A phenylalanine on one of the target's strands lay at the heart of this binding site, with a nanobody's CDR3 loop gathered around its ring. The target was a DUF1573 domain-containing protein from an unclassified Desulfobacter. All structures and binding outcomes here were predicted by a model, and none was measured.

Target sequence: MVKIHTNDPVSRVVTVSMSGLVRELARIEPKLISLEGKAGTAVTAQVKIFPVAVPDFNITDTTAKDGKHIDFSLEKQKEGAKPVFLLTVRNKKESPDRFFDIIIMTTDTTPKREIRVRVFGNILP

Starting nanobody: DVQLVESGGGLVQPGGSLRLSCAASGFTFSTYLMGWFRQAPGKEREFIGAIDSGDGKTYYAVSEKGRFTISRDNSKNTLYLQMNSLRPEDTAVYYCAAVKFNFGFYDDEEYYRYWGQGTLVTVSS

The predicted pose of the binder on its target:
């Protein structure tokens, strides 16, 4: 059996086709960001983004869809000869809350493609 | 290799009833929030309802007016949508979807990680 499509509006993955062609841009590990912890403490999480598309690409812009609950930073690193991006996300709210956001990273691919990562926040009292 | 497979769609006359099923595999079904969405031709995908993992609390789109009932059977890894008093405007592709967390964003399609391929329901005389 060949899985060709997902109807996930945040991430459209076409992994295998008998006719070839559409490939993932990057592998993301872990696949989402989970911010869990006590309000008033440092609550952070990280994911690594491993480019799998050829030629190699850069991430030229990073935004949050909502942006009200999180700060983030992106660092380009190397693992061996290959680039890796480290996305660090931090809860910026001081009070308990449960929230959802999406971080959108624009690449310099042609045509321009995006890497999107879901963020789940569960900040406890 | 998560899979969600909808079934039970088809042609039905106005005023009729259908029960849709969504068979799930590749994840612990009983711990996931499950949702139903539909997309009519030329329209955006819209939320129908969702059912929580724990006590099975259900949530319905305001516009549903009590015609649809969501249920789940965790022993069969199956989600159901019972649709009654069907109208031509219910003609759409019906999708099931899954996400691990219930942070209250159950009516936002971008919240759901896993999606089925859809089953077509046609309500026509």
């Amino acid at each position: 059996m060949v899985k060709i499509h997902t109807n996930d509006p945040v991430s459209r993955v076409v992994t295998v086709s008998m006719s070839g062609l559409v490939r993932e841009l990057a592998r993301i590990e872990p696949k989402l960001i989970s911010l869990e912890g006590k309000a008033g403490t440092a609550v952070t999480a990280q994911v690594k983004i491993f480019p799998v598309a050829v030629p190699d690409f850069n991430i030229t812009d990073t935004t949050a869809k909502d942006g009200k609950h999180i700060d983030f930073s992106l660092e380009k690193q190397k693992e061996g000869a290959k680039p890796v991006f480290l996305l660090t996300v931090r809860n910026k709210k001081e009070s308990p809350d449960r929230f959802f956001d999406i971080i959108i990273m624009t690449t310099d691919t042609t045509p321009k493609r995006e890497i999107r990562v879901r963020v789940f926040g569960n900040i406890l009292p | 290799d998560v899979q969600l497979v909808e079934s039970g769609g088809g042609l039905v006359q106005p005023g009729g009833s259908l029960r849709l099923s969504c068979a799930a595999s590749g994840f612990t079904f009983s711990t996931y929030l499950m949702g139903w969405f539909r997309q009519a031709p030329g329209k955006e995908r819209e939320f129908i309802g969702a059912i929580d993992s724990g006590d099975g609390k259900t949530y319905y789109a305001v516009s549903e007016k009590g015609r649809f009932t969501i249920s789940r059977d965790n022993s069969k890894n199956t989600l159901y949508l019972q649709m009654n008093s069907l109208r031509p405007e219910d003609t759409a592709v019906y999708y099931c979807a899954a996400v691990k967390f219930n942070f209250g964003f159950y009516d936002d399609e971008e919240y759901y990680r896993y999606w089925g391929q859809g089953t077509l329901v046609t309500v026509s005389s």

That phenylalanine was Phe120. Nearby strands of the target offered more aromatic surface in Phe99 and Phe100, along with the positive charges of Arg98, Arg116 and Arg118. CDR3 covered these strands, while the nanobody's framework met a target loop at Asn7, Asp8 and Pro9. Every edit fell in CDR3, and each trial was compared with the parent, the best design up to that point.

Trial 1 changed the nanobody's phenylalanine 103 to glycine. Its ring had rested against the target's Arg98, Phe120, Gly121 and Asn122. Predicted affinity was lower, and the edit was dropped. The model could not place the variant reliably, but glycine has no side chain, so the loss of that packing was the likely cause.

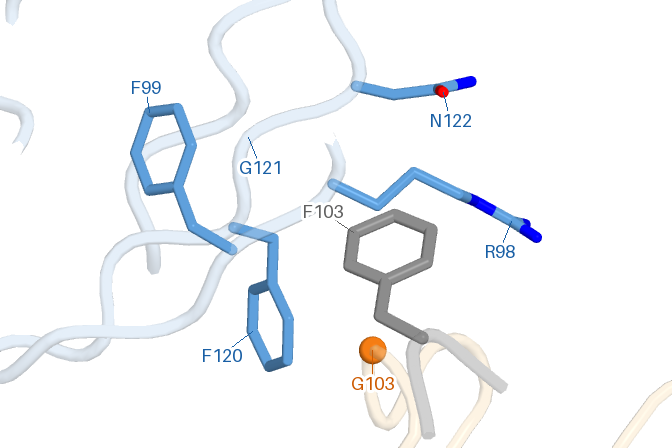
Phenylalanine 103 to glycine, overlaid on the parent's pose, with the old side chain in gray, the new residue in orange and target residues including Arg98, Phe120 and Asn122 in blue. Here and below, any dashes link polar atoms that lie close in one sampled model; the text goes by what most predictions agree on, which may be fewer bonds.

Trial 2 took glutamate 110 to phenylalanine. The glutamate had formed salt bridges with the target's Lys65 and Arg116, touched Pro9, Val10 and Ile102, and made a backbone hydrogen bond to Arg118. By the model, this variant was less likely to bind. No dependable pose emerged, though a bulky, uncharged ring would presumably be a poor substitute for an acid between positive charges.

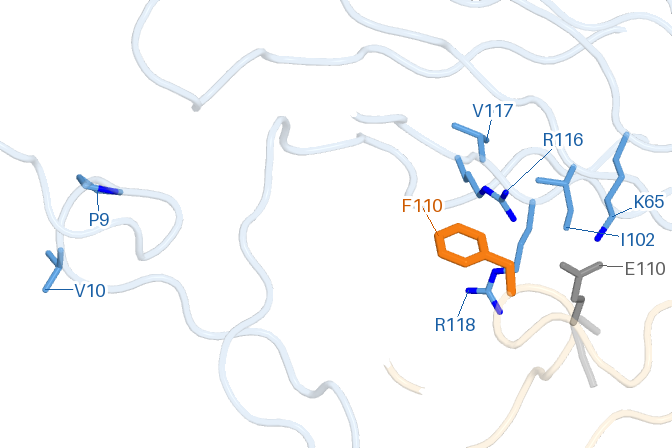
Glutamate 110 to phenylalanine, near the target's Lys65, Ile102, Arg116 and Arg118.

Trial 3 paired phenylalanine 105 to arginine with tyrosine 112 to aspartate. Phe105 had leaned on the target's Phe99 and Phe100, and Tyr112 had a backbone hydrogen bond to Arg118. Together the edits were predicted to destabilize the complex. The resulting geometry was uncertain. Trading aromatic rings for charges may have cost packing, but neither edit could be blamed alone.

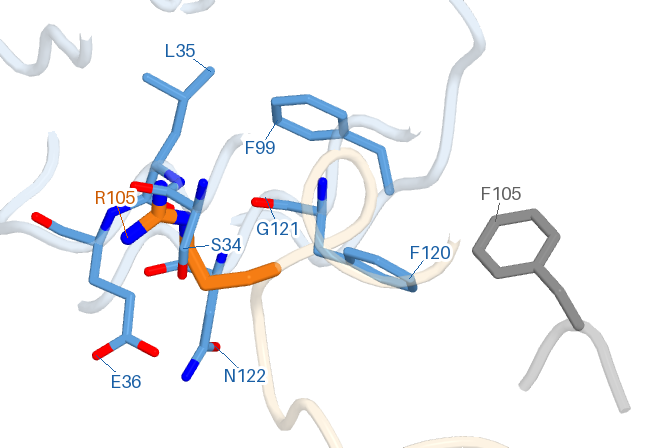
Phenylalanine 105 to arginine, laid onto the parent's pose, with target residues including Glu36, Phe99 and Phe120.

In trial 4, the edits were phenylalanine 103 to valine and tyrosine 111 to valine. Phe103 had covered the target patch around Arg98 and Gly121, while Tyr111 had lain against Phe100 and Phe120. The pair lowered predicted affinity, and the model found no convincing placement. Valine is hydrophobic but short, and probably could not match a ring's reach at one or both positions.

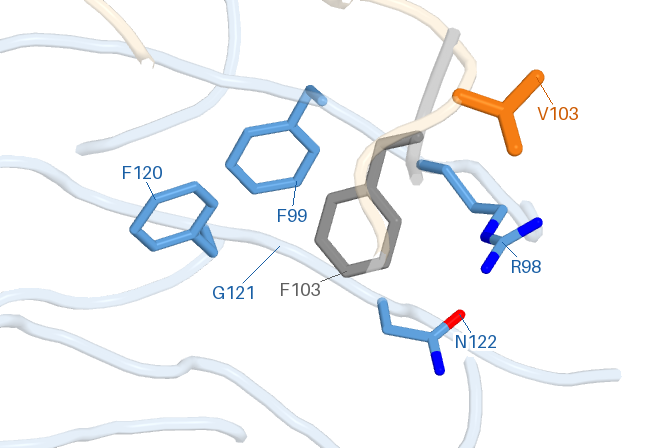
Phenylalanine 103 to valine, superimposed on the parent's pose beside the target's Arg98, Phe120 and Asn122.

Trial 5 combined asparagine 102 to glutamate with tyrosine 111 to isoleucine. Asn102 had made a backbone hydrogen bond to the target's Arg98, and Tyr111 had met Phe100 and Phe120. The model rated the variant less likely to bind and gave no trustworthy contacts. Losing the ring at 111 may have hurt, although a second edit again clouded the picture.

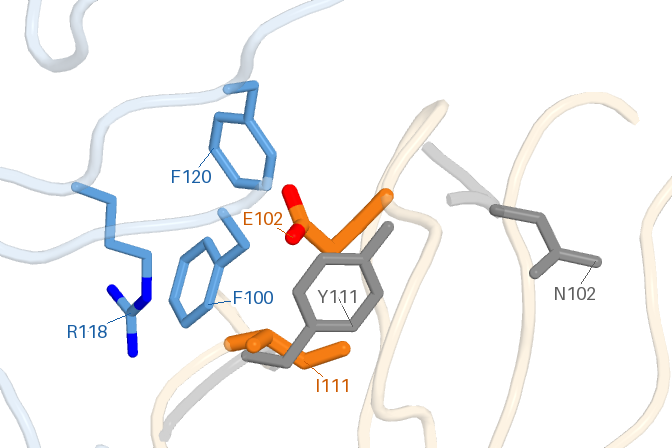
Asparagine 102 to glutamate and tyrosine 111 to isoleucine on the parent's pose, with the target's Phe100, Arg118 and Phe120.

Trial 6 changed valine 99 to glycine, at a position that had touched the target's Phe120. This was predicted to destabilize the complex, so the starting design remained the parent. The variant's position was unresolved. Glycine could have removed a hydrophobic contact, loosened the base of CDR3, or both.

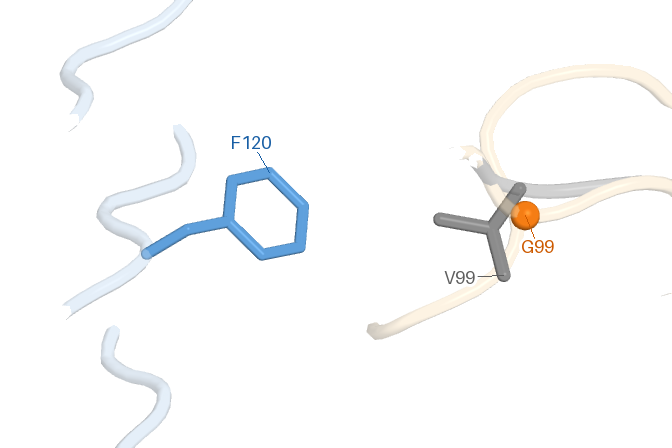
Valine 99 to glycine, overlaid on the parent's pose next to the target's Phe120.

Trial 7 changed phenylalanine 105 to tyrosine, where the old ring had sat against the target's Phe99 and Phe100. Predicted affinity was higher, and the variant became the parent. Tyrosine kept that packing and added a hydrogen bond to the backbone of Phe100, while the nanobody's Phe103 gained contact with Phe99. The likely advantage was a ring that still suited the aromatic patch but now carried a hydroxyl able to pair with exposed backbone.

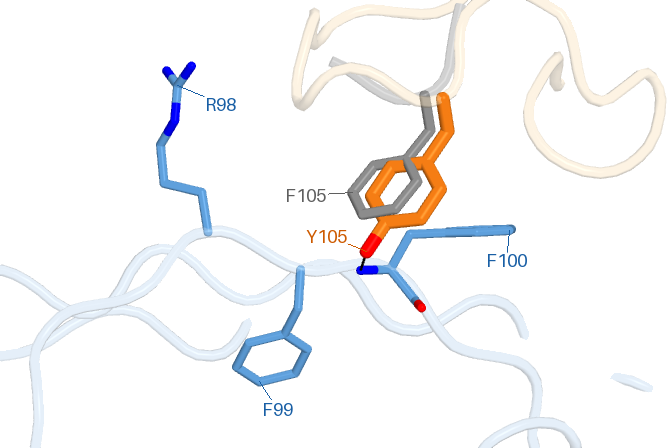
Phenylalanine 105 to tyrosine, beside the target's Arg98, Phe99 and Phe100.

Trial 8 brought together asparagine 102 to tyrosine and aspartate 108 to phenylalanine. In this parent, Asn102 only grazed the target's Arg98, and Asp108 just brushed Phe100. The variant was far less likely to bind, by the model, and was set aside. It had no reliable pose, and such faint original contacts did not explain so large a drop.

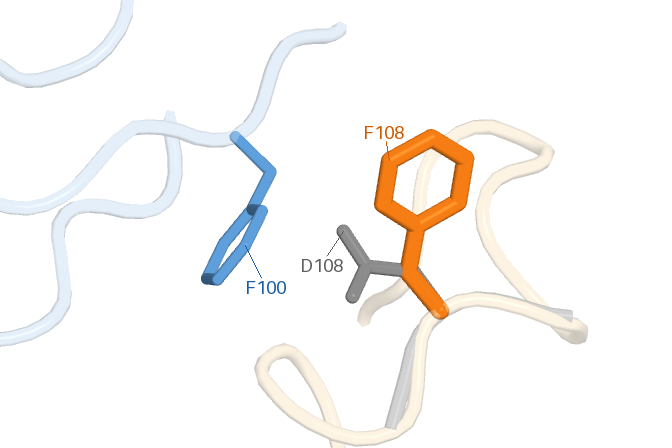
Aspartate 108 to phenylalanine, laid onto the parent's pose near the target's Phe100.

Trial 9 took arginine 113 to leucine. The arginine had rested on the target's Leu32. This edit was predicted to stabilize the complex and was carried forward alongside Tyr105. Leucine still touched Leu32 and also reached Arg118 and Phe120. A neutral, hydrophobic side chain probably suited that surface better, and removing a positive charge near Arg118 may have eased repulsion.

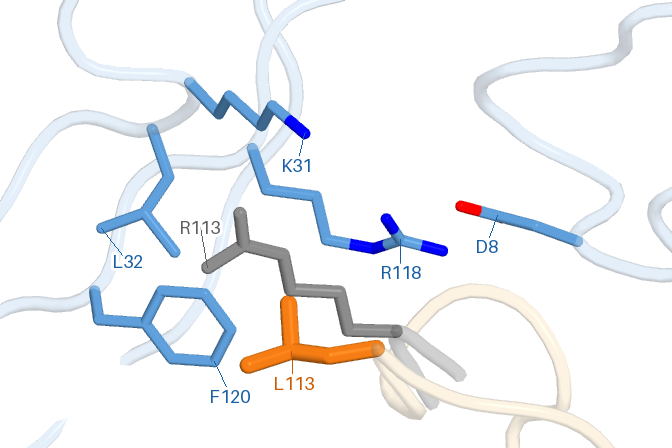
Arginine 113 to leucine, with target residues including Leu32, Arg118 and Phe120.

Trial 10 changed glutamate 110 to aspartate. Besides its salt bridges to the target's Lys65 and Arg116 and its backbone bond to Arg118, the glutamate had touched Val10 and Ile102. Predicted affinity came out lower, and glutamate stayed. Aspartate preserved the polar links and the Ile102 contact but no longer reached Val10. Elsewhere, the nanobody's Asp108 gained a salt bridge to Lys65, and its Leu113 lost touch with Arg118. Charge alone was apparently not enough, and glutamate's extra length seemed to improve the fit.

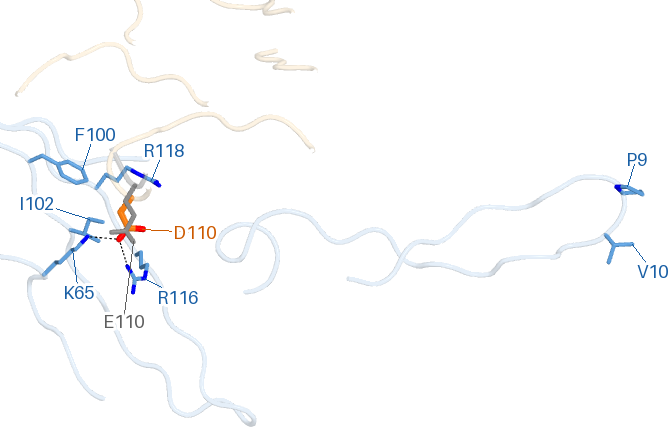
Glutamate 110 to aspartate, among the target's Val10, Lys65, Ile102 and Arg116.

Trial 11 joined asparagine 102 to lysine with tyrosine 112 to glutamate. Asn102 had been in marginal contact with the target's Arg98, and Tyr112 had bonded through its backbone to Arg118. The edits were predicted to destabilize the complex severely, leaving no clear pose. A lysine near Arg98 might have been repelled, or the loop might have lost its shape, but the edits' effects could not be separated.

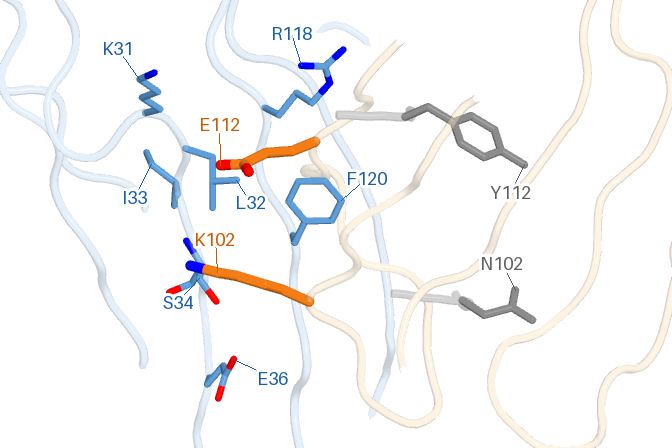
Tyrosine 112 to glutamate and asparagine 102 to lysine on the parent's pose, with target residues including Leu32, Glu36, Arg118 and Phe120.

Trial 12 made the edit of asparagine 102 to tyrosine on its own, where the old residue had scarcely met the target's Arg98. Predicted affinity was far lower, and the parent stood. The model could not settle on a placement. This edit might therefore have been enough to account for trial 8. Since every variant that replaced Asn102 lost ground, whatever the new charge, asparagine may have helped to shape the loop.

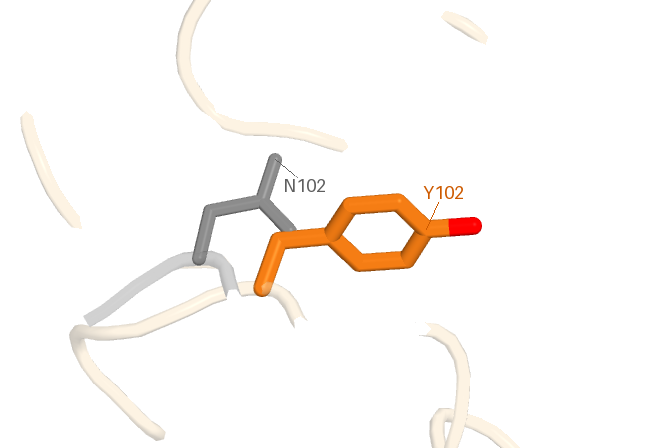
Asparagine 102 to tyrosine, with no target residue near enough to be drawn.

Trial 13 combined glycine 104 to aspartate with leucine 113 to valine. Gly104 had no consistent contact with the target, whereas Leu113 had touched Leu32, Arg118 and Phe120. By the model, the variant was more likely to bind, and both edits passed into the parent. Asp104 found no lasting partner either, Val113 kept only Phe120, and the nanobody's Asn102 regained its backbone hydrogen bond to Arg98. The edited residues' contacts did not explain the gain. The loop may have settled better, or added negative charge may have suited this arginine-rich surface, but neither edit could take sole credit.

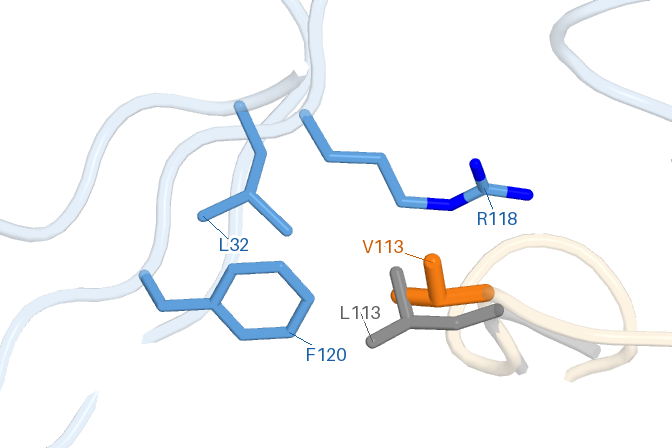
Leucine 113 to valine, beside the target's Leu32, Arg118 and Phe120.

Trial 14 changed tyrosine 112 to tryptophan. The tyrosine's link to the target had been its backbone hydrogen bond to Arg118. Predicted affinity was about the same, so the parent kept tyrosine. Tryptophan made the same bond, which suggested that either ring would serve where the backbone made the contact.

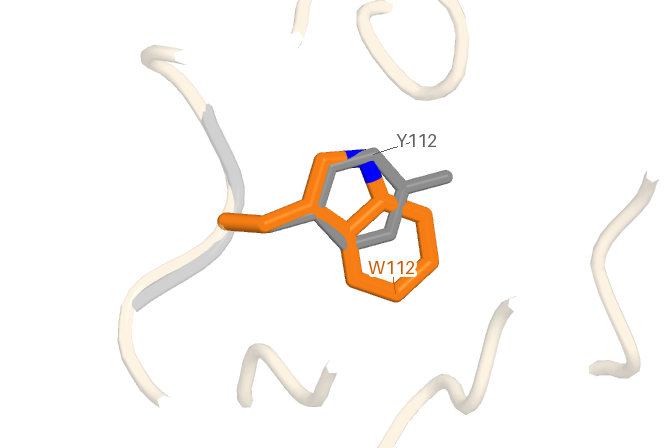
Tyrosine 112 to tryptophan, with no target residue within drawing range.

Trial 15 took phenylalanine 103 to alanine. In this parent the ring lay against the target's Arg98, Phe99, Gly121 and Asn122. The model judged the variant less likely to bind, and it was not kept. Alanine held no persistent contact, and the neighboring Asn102 exchanged its hydrogen bond to Arg98 for simple packing. A methyl group was probably too small to span the patch.

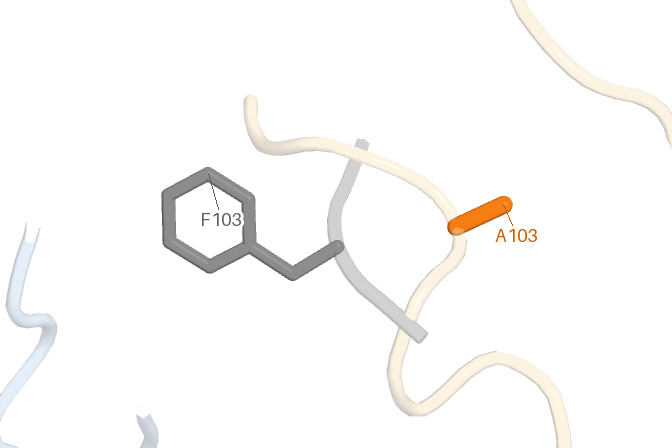
Phenylalanine 103 to alanine, with the parent laid onto the new pose and no target residue close enough to appear.

Trial 16 changed phenylalanine 101 to alanine, at a spot where the ring had pressed against the target's Phe120. The edit was predicted to destabilize the complex greatly. Alanine still touched Phe120, but the nanobody's Phe103 came away from the target's Gly121 and Asn122. The large ring at 101 may thus have both covered Phe120 and braced the loop so that Phe103 could seat.

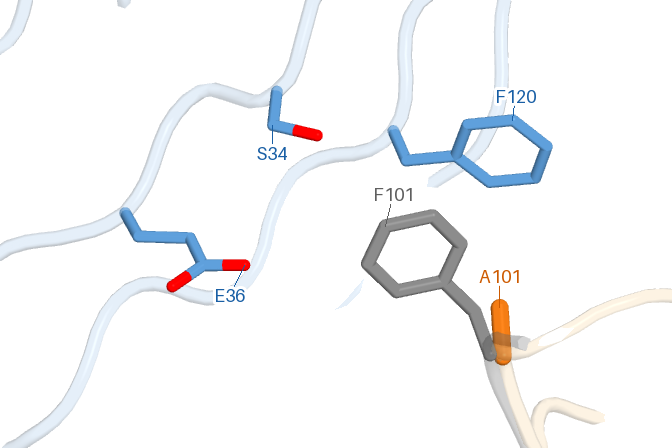
Phenylalanine 101 to alanine, with the target's Ser34, Glu36 and Phe120.

Trial 17 changed phenylalanine 103 to leucine, again where the ring had met the target's Arg98, Phe99, Gly121 and Asn122. Predicted affinity was lower, and the parent was retained. Leucine reached only Arg98 and Phe99. In the nanobody, Asn102 and Tyr105 lost their hydrogen bonds and Tyr105 slipped off Phe99, although Arg45 gained packing against the target's Asn7. Taken with glycine and alanine, this suggested that the position needed the breadth of a flat ring.

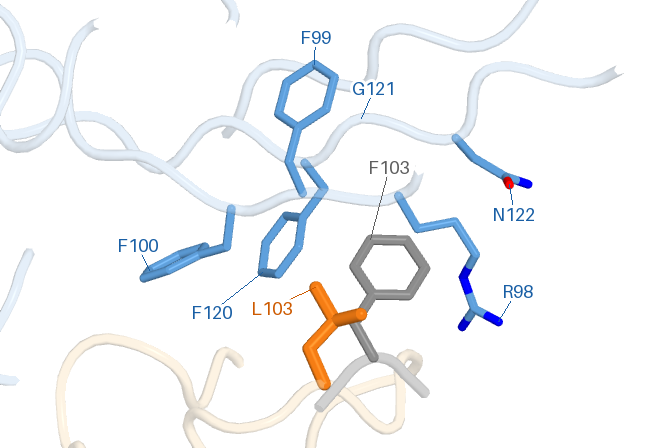
Phenylalanine 103 to leucine, with target residues including Arg98, Phe99, Gly121 and Asn122.

The best design overall came from trial 13. It differed from the start by glycine 104 to aspartate, phenylalanine 105 to tyrosine and arginine 113 to valine. Its predicted affinity was far higher than the starting nanobody's, though the model was only moderately confident of the interface.

Final nanobody: DVQLVESGGGLVQPGGSLRLSCAASGFTFSTYLMGWFRQAPGKEREFIGAIDSGDGKTYYAVSEKGRFTISRDNSKNTLYLQMNSLRPEDTAVYYCAAVKFNFDYYDDEEYYVYWGQGTLVTVSS

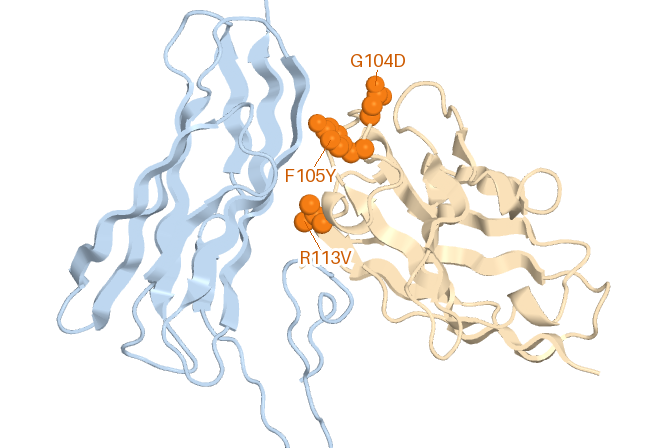
The whole final complex, with the target in pale blue, the nanobody in pale orange and the side chains that differ from the start as orange spheres.

Against this target, the predictions favored a CDR3 that laid hydrophobic side chains across the exposed phenylalanines. The nanobody's Val99, Phe101, Tyr111 and Val113 surrounded the target's Phe120, with the ring at 101 especially important. Position 103 did best with phenylalanine, and 105 with a tyrosine that could both pack and hydrogen bond. Position 110 called for an acid of glutamate's length facing the target's Lys65 and Arg116. Position 113 favored an aliphatic residue over arginine, with valine tested only alongside Asp104, and 112 accepted tyrosine or tryptophan. The framework contacts around the target's Asn7 went untested. The edits to avoid, by the model, were shrinking the side chains at 99, 101 or 103, shortening or removing the acid at 110, and replacing Asn102, however little it seemed to touch.